# An antibody interface with a Vibrio antidote protein

The target is an addiction module antidote protein from Vibrio, possibly a single domain of it, with this sequence: MKETIEKINQAIERCEHQELAYQVGKIAREKGMSHLADKTGLSRETLYRTLSRKGNPCLKTVLVVMNELGLKLSCDQSS

Its binding site spans helices and loops rich in arginine and lysine, interspersed with glutamates and tyrosines. The binder is an antibody Fv, whose heavy and light variable domains begin as follows: VH: QVQLVQSGAEVKKPGASVKVSCKASGYTFTDLDIHWVRQAPGQGLEWMGYIYPSDGDTKYNEKFRGKATMTSDTSASTAYMELSSLRSDDTAVYYCARDYFPNPIMDYWGQGTTVTVSS VL: DIVMTQSPSTLSASVGDRVTITCKASQDIRDHLAWYQQKPGKAPKLLISDASSLQSGVPSRFSGSGSGTEFTLTISSLQPDDFATYFCQQDRNLTLTFGQGTKLEIK

In silico complex, binder last:
Amino acid sequence: MKETIEKINQAIERCEHQELAYQVGKIAREKGMSHLADKTGLSRETLYRTLSRKGNPCLKTVLVVMNELGLKLSCDQSS
Amino acid sequence: QVQLVQSGAEVKKPGASVKVSCKASGYTFTDLDIHWVRQAPGQGLEWMGYIYPSDGDTKYNEKFRGKATMTSDTSASTAYMELSSLRSDDTAVYYCARDYFPNPIMDYWGQGTTVTVSS
Amino acid sequence: DIVMTQSPSTLSASVGDRVTITCKASQDIRDHLAWYQQKPGKAPKLLISDASSLQSGVPSRFSGSGSGTEFTLTISSLQPDDFATYFCQQDRNLTLTFGQGTKLEIK
């Protein structure tokens, strides 16, 4: 979990959307894809297709999935 | 229990085609890609491509474009791979395997289907 | 395509030995590497994902390490069941590639 979160933050910093999707997908698999689909209102197809190494989830999908997984996005002003 | 069961061995002549089946059970078939991998006698593993059964989307290794055609029948929980214009160097064991989401790696494999192409 | 090169091609060892198999990638693949075991006449079996994550049901004598371009699979105390061919596979890009294999034989 802690290591995966660090990789998520790194993917965001590097603008690597497929790596972000992949790392979020690892957490999603652990928590349960059927449960996540039910709670987010997203189809199982959307989750499996977009949260993989081949995925390109839209911003809405990323925000909704991460929120349901207990992950929060924040931004800071860089110097 | 996840299981992939493939169709039986095939002996074909050059120029023929063959269609190998891969029936999945123990999970929701439409959730995950099915990969196809070949292994020529005494050789290593070679990735051929995958199909996503939910929408039929495919990705082929360029080496096998035009040789292999991957399809699926969601009502039968079965993936298929058809090889066309068979040549003797298509002789191999062909495996189907389930994708290990979110990694495109293969956690459950079928038993393999031996295809022999001889004149 | 990312080329995966394994060494050695063949390794002879005795029960109880510690063995190490190496896999090198032609470019940086981070930790996007899997290890498989294959016995004659059988399908491959996934041992390790993400370079070091041991799959459920795989004995703890198996371990993986490495990142970037160089990776190792280690068997700490070789058992009779471990004589097989081992393959690495990268998933850094979607044209998946395997190493050529390492055959582990009884000495």

Numbering is sequential along each chain, not by an antibody scheme. All structures and binding effects described here are computed and have yet to be confirmed by experiment.

In the starting complex, heavy F101 and P102 in the CDR-H3 loop lie against the target surface around G25. CDR-H1 and CDR-H2 face the target helix spanning R44 to R49, while the light chain meets target E16, E19, Y22 and R53. Each mutant is made from, and compared with, the working design, meaning the best one so far.

## The charged flanks of the site

The first mutant combines heavy D55N with light R30Y and N93S, and is expected to enhance affinity. In CDR-H2, heavy N55 gives up a salt bridge to target R49, which heavy D33 picks up, but no longer places a negative charge beside target E45. In CDR-L1, light Y30 removes a positive charge near target R14, trading a salt bridge to target E16 for a hydrogen bond and packing against E16 and E19. Light position 93 has little contact either way. Relief of repulsion is a plausible explanation, and all three edits are kept.

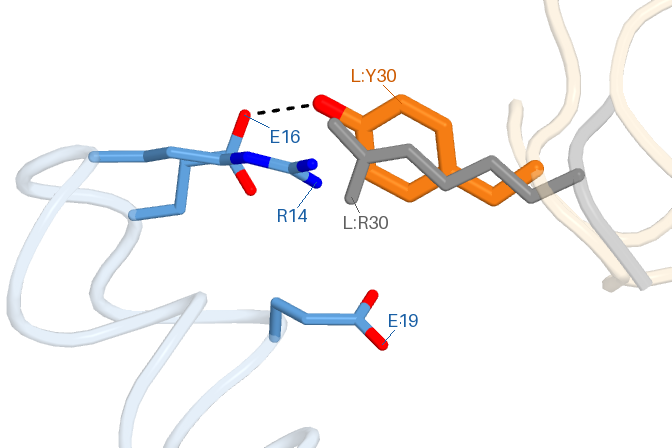
Light R30Y is shown with the old side chain in gray, the new one in orange, and target R14, E16 and E19 in blue. Each close-up shows one of several predicted models, with close polar atoms joined by dashes; the text goes by what most predictions agree on, which may be fewer bonds.

With heavy Y52F and D99E, predicted binding is improved. Heavy F52 rests on target E45 and R49 as the tyrosine did. Heavy D99 only grazes target K54, whereas glutamate, one methylene longer, forms a salt bridge with it. That reach may explain the gain, and both edits are carried forward.

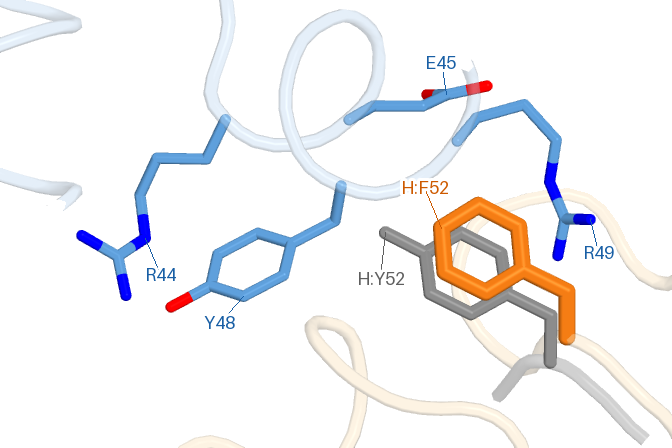
Heavy Y52F appears beside target R44, E45, Y48 and R49.

Heavy Y50W with P104L is predicted to boost binding. Both positions keep their partners, target K54 and R53 respectively, although light D91 loses its salt bridge to R53. The larger side chains may better cover the hydrocarbon stems of these basic residues. Both edits enter the working design.

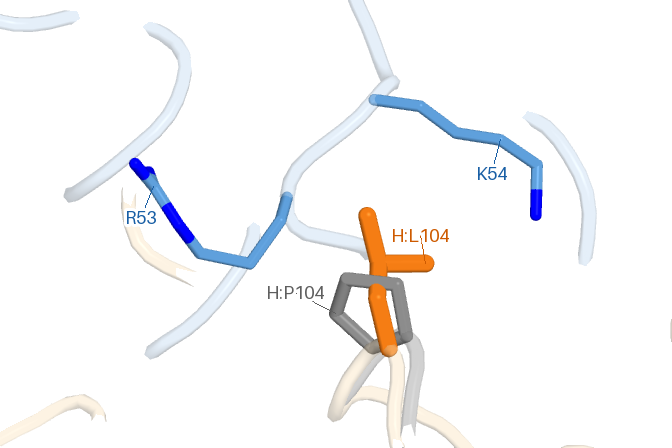
Heavy P104L is drawn with target R53 and K54.

The pair heavy D31W and light D91W is expected to reduce affinity. Heavy W31 gains packing and a hydrogen bond to target E45 but forfeits the salt bridge to target R44. Light W91 lies against target Y22 and R53 without the former backbone hydrogen bond to R53. Added bulk seems a poor exchange for these polar interactions, and neither edit is kept.

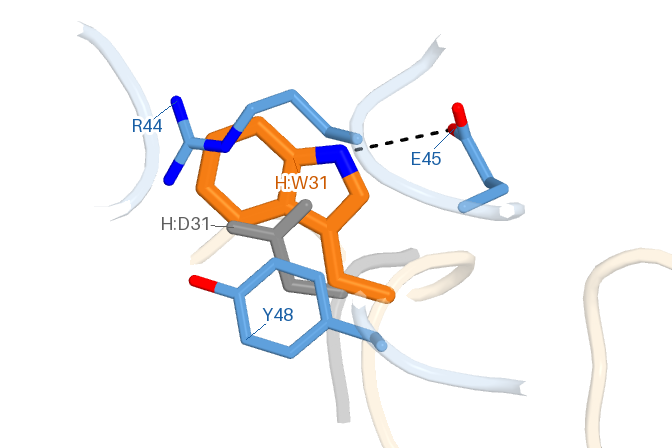
Target R44, E45 and Y48 accompany heavy D31W.

## CDR-H3 and the surface around target Y22

Heavy Y100E with L104P is predicted to destabilize the complex severely. Heavy E100 replaces packing on target R29 with a salt bridge, while heavy N103 loses its hydrogen bond to that arginine. The restored proline still touches target R53. These contacts do not explain so large a loss, and the mutant is discarded.

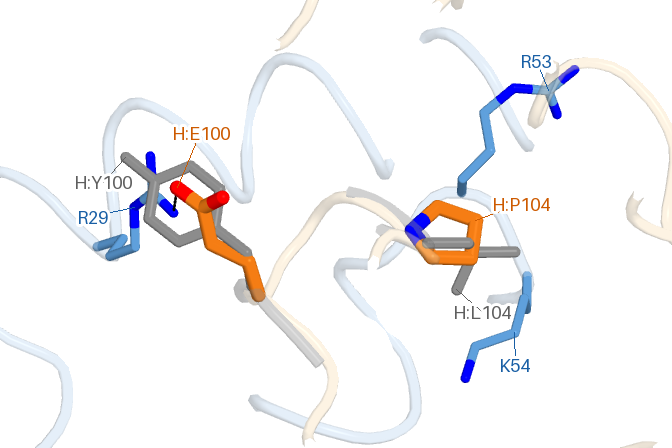
Heavy L104P and Y100E are shown with target R29, R53 and K54.

Predicted binding is essentially unchanged by heavy W50Y and light D50S. The tyrosine still meets target K54, and light S50 in CDR-L2 keeps the hydrogen bond to target Y22 while losing the salt bridge to K26. Neither that bridge nor the tryptophan appears essential, but the working design stays as it is.

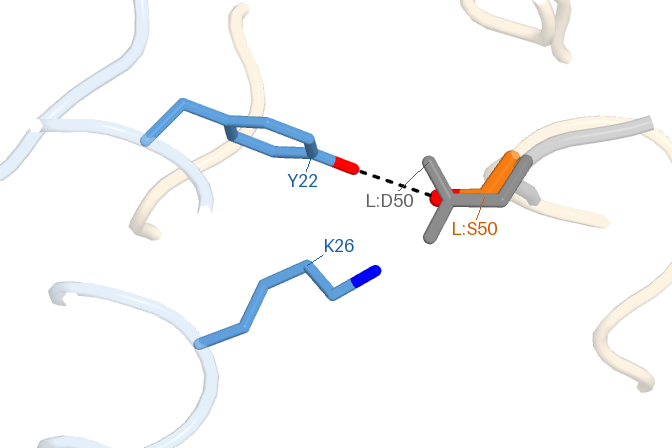
Light D50S appears with target Y22 and K26.

Together, heavy S54N and P102M are expected to reduce affinity sharply. In the working design, heavy S54 hydrogen-bonds to target E45, and heavy P102 nestles among target Y22, G25, K26, R29 and S52. The mutant cannot be placed reliably on the target and is dropped. Flexible methionine may lack the compact shape or backbone restraint of proline.

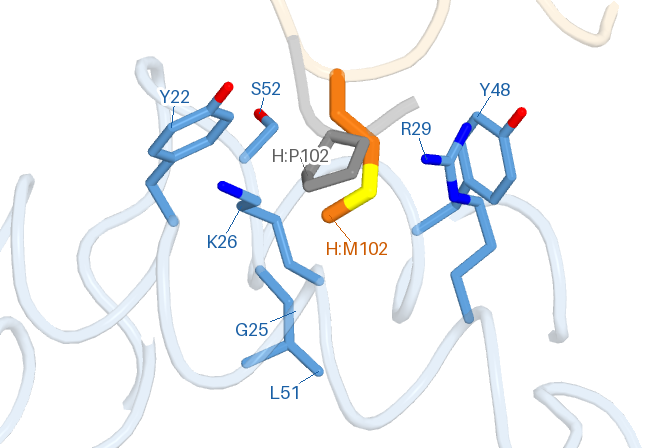
Heavy P102M is drawn among target Y22, G25, K26, R29 and S52.

Heavy E99M, Y100H and N103R are predicted to diminish binding greatly. They replace the residues that form a salt bridge with target K54, lean on R29, and hydrogen-bond to Y22 and R29. Removing an acid and adding an arginine probably suits this basic surface poorly, though the new arrangement is too uncertain to interpret. None is retained.

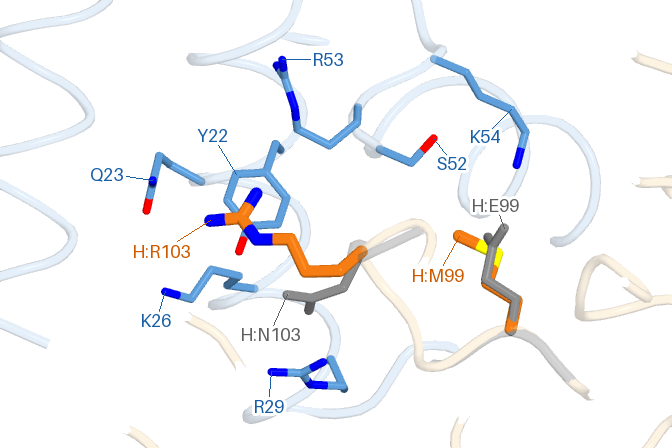
Heavy N103R and E99M are laid onto the earlier design's pose, near target Y22, R29, R53 and K54.

For heavy P102W with N103S, predicted binding is much reduced. No dependable binding mode emerges, and the pair is rejected. Tryptophan may be too large for the proline's place against target G25, while serine may fall short of the asparagine's partners, target Y22 and R29.

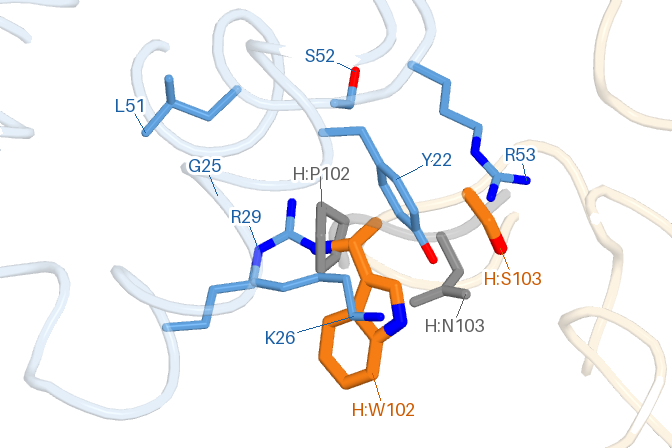
Heavy P102W and N103S appear with target Y22, G25, K26 and R29.

Light H32Y with L94M leaves expected affinity about the same. Light Y32 preserves the histidine's hydrogen bond to target E19 and adds packing there, while light M94 stays against target K54. Light Y30, however, loses its hold on target E16, so gains and losses may cancel. The edits are not adopted.

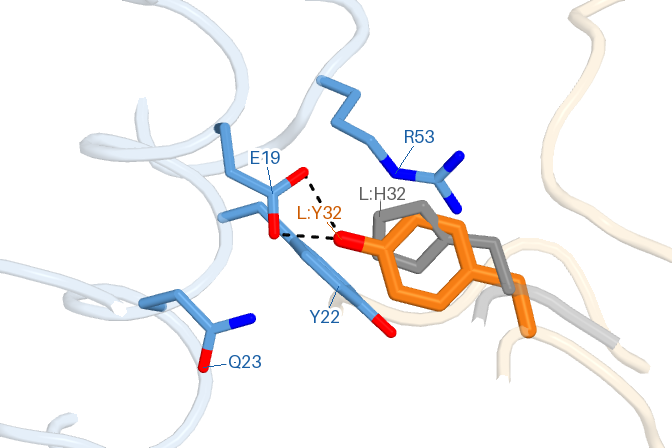
Light H32Y is shown beside target E19, Y22 and R53.

Heavy Y100S and N103S have little effect on predicted binding. The serines largely surrender the packing and hydrogen bonds to target Y22 and R29, while heavy F101 gains packing on R29. Those original contacts thus seem dispensable, which suggests that heavy P102W drives the loss when paired with N103S. The working design is unaltered.

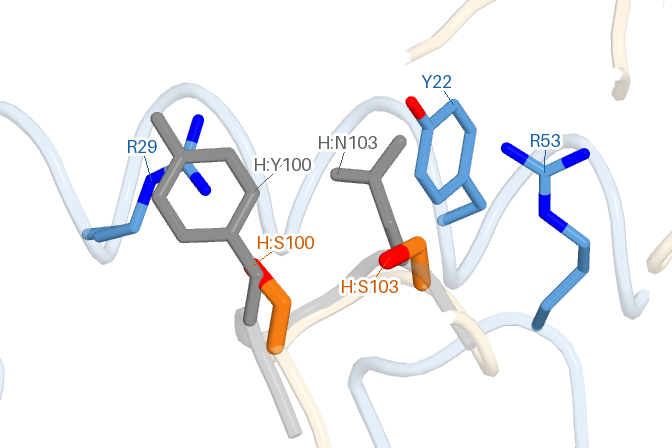
Heavy N103S and Y100S are drawn with target Y22, R29 and R53.

## CDR-H3 and its surrounding loops

Combining heavy L32M and Y100N with light Y30A is predicted to diminish binding. Heavy M32 still rests on target Y48, and heavy N100 swaps packing for a hydrogen bond to target R29. Light A30 no longer reaches target E16 or E19. Since heavy Y100 can be replaced without evident cost, the missing light-chain ring is a likely contributor. The mutant is set aside.

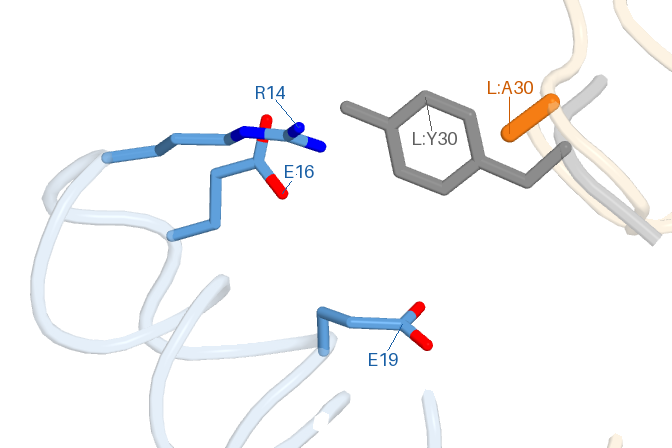
Light Y30A appears with target R14, E16 and E19.

Heavy D57Q with P102F is expected to reduce affinity substantially. Heavy Q57 turns a marginal contact with target R49 into a hydrogen bond, but the binder shifts. Heavy F102 lies on target Y48, R49 and S52, away from G25, and heavy D31 and L32 lose their packing on Y48. The ring apparently cannot fit where proline does, and neither edit survives.

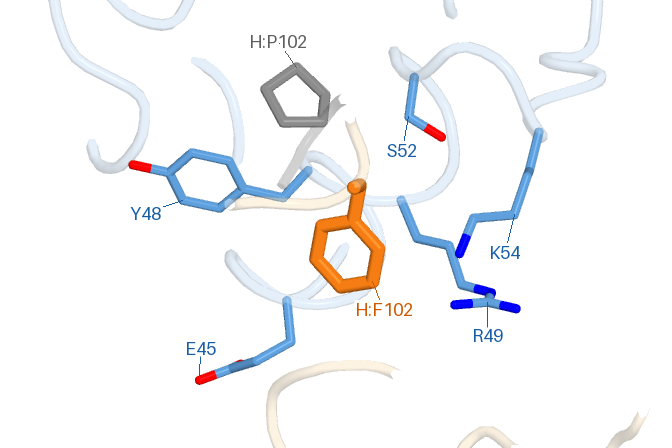
Heavy P102F is shown with target Y48, R49 and S52, the old binder laid onto the new pose.

Predicted binding is reduced by heavy Y100D and light L94H. Heavy D100 exchanges packing for a salt bridge with target R29, as heavy P102 and N103 lose contacts with that residue. Light H94 stays on target K54 and adds a hydrogen bond to Q18. The new polar interactions may not repay the cost of shedding water, and the pair is not kept.

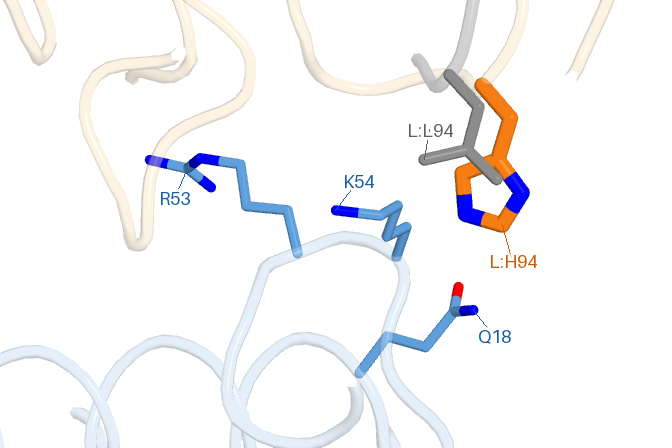
Target Q18, R53 and K54 are drawn around light L94H.

The mutant carrying heavy W50Y, heavy F52W and light R92Q is predicted to destabilize the complex. Heavy Y50 still meets target K54, but heavy W52 lacks the phenylalanine's contact with target Y48, and heavy S54 releases target E45. In CDR-L3, light Q92 avoids a like charge beside target R53 at the price of salt bridges to E16 and E19. Losses on either chain could be responsible, and the working design stands.

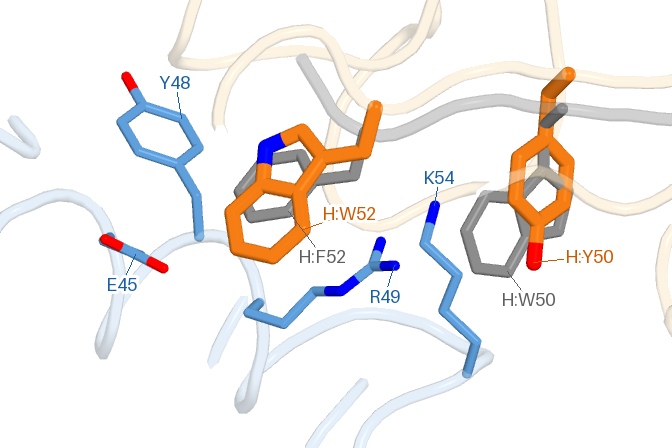
Heavy F52W and W50Y appear with target E45, Y48, R49 and K54.

Heavy L104Y and light Y30F are expected to lower affinity. The heavy-chain contact moves from target R53 to K54. Lacking a hydroxyl, light F30 cannot hydrogen-bond to target E16 and scarcely contacts it. This suggests that a ring alone is insufficient there, although the two effects cannot be separated. Both edits are dropped.

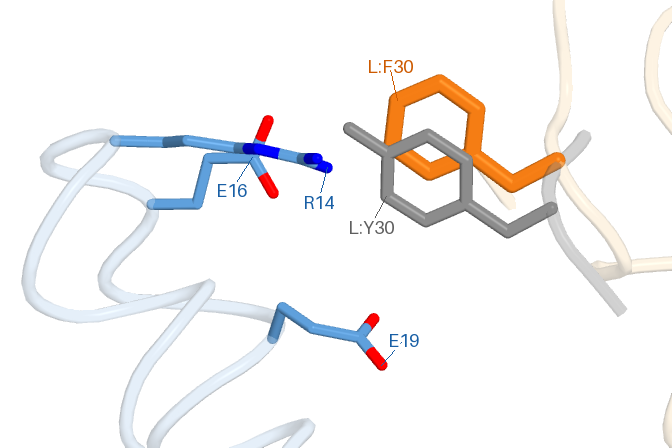
Light Y30F is shown near target R14, E16 and E19.

With heavy D33E, heavy W50Q and light D50A, predicted binding is reduced. Heavy E33 maintains the salt bridge to target K54, but heavy Q50 offers that lysine little packing. Light A50 loses the bonds to target Y22 and K26. The tolerated tyrosine and serine at these positions preserve a ring and a hydrogen bond, so losing either may matter. The mutant is rejected.

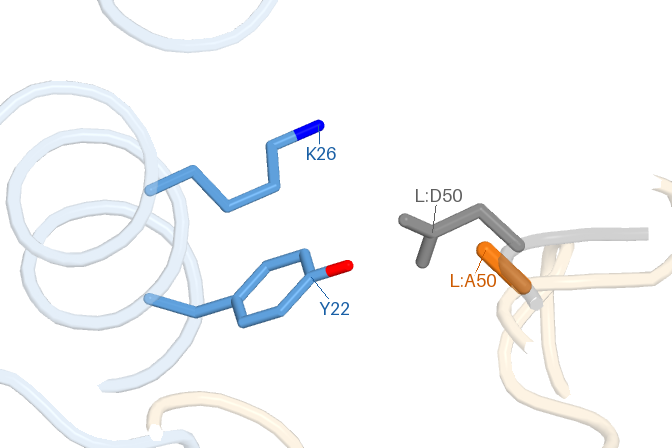
Light D50A is drawn beside target Y22 and K26.

Heavy D31V with P102Y is predicted to diminish binding markedly. Valine cannot reproduce the salt bridge to target R44, and tyrosine probably crowds the proline's seat near target G25. The model gives no trustworthy placement to check this, and neither edit is carried forward.

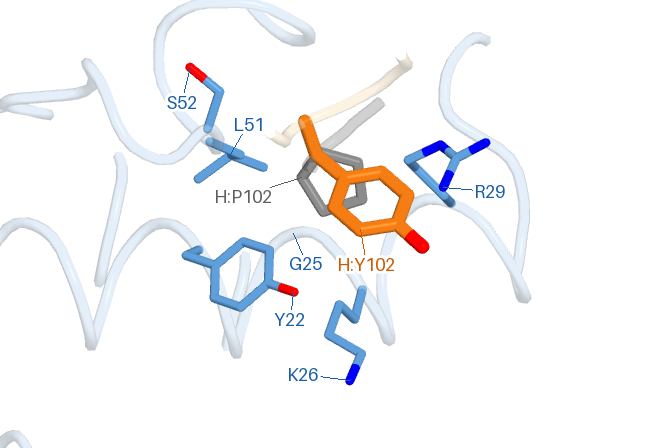
Heavy P102Y appears among target Y22, G25, K26, R29 and S52.

## The interface as a whole

The best design carries heavy Y50W, Y52F, D55N, D99E and P104L with light R30Y and N93S. Its predicted binding is greatly improved over the start, with moderate confidence in the modelled interface. Its sequence is: VH: QVQLVQSGAEVKKPGASVKVSCKASGYTFTDLDIHWVRQAPGQGLEWMGWIFPSNGDTKYNEKFRGKATMTSDTSASTAYMELSSLRSDDTAVYYCAREYFPNLIMDYWGQGTTVTVSS VL: DIVMTQSPSTLSASVGDRVTITCKASQDIYDHLAWYQQKPGKAPKLLISDASSLQSGVPSRFSGSGSGTEFTLTISSLQPDDFATYFCQQDRSLTLTFGQGTKLEIK

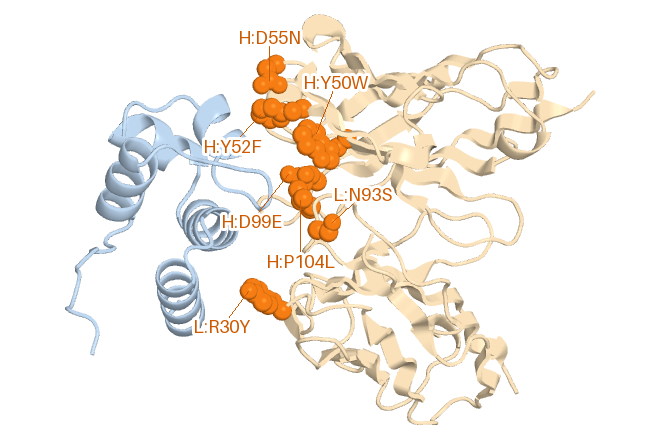
The final complex shows the target in pale blue, the binder in pale orange, and side chains that differ from the start as orange spheres.

The predictions favor a hydrophobic CDR-H3 tip, with heavy F101, which is never varied, and a compact proline at heavy 102 against the surface around target G25. They favor acids at heavy 31, 33 and 99 to meet target R44 and K54, an aromatic ring at heavy 50, phenylalanine at heavy 52, and leucine at heavy 104 against target R53. Light Y30 and R92 suit target E16 and E19, and a hydrogen-bonding side chain at light 50 suits target Y22. Heavy 100 and 103 jointly tolerate serine.

The predictions most clearly disfavor larger residues at heavy 102. They also weigh against acids at heavy 100, hydrophobic replacements for heavy D31, and like charges at heavy 55 and light 30 beside target E45 and R14. Because every mutant combines edits, each of these preferences remains an inference.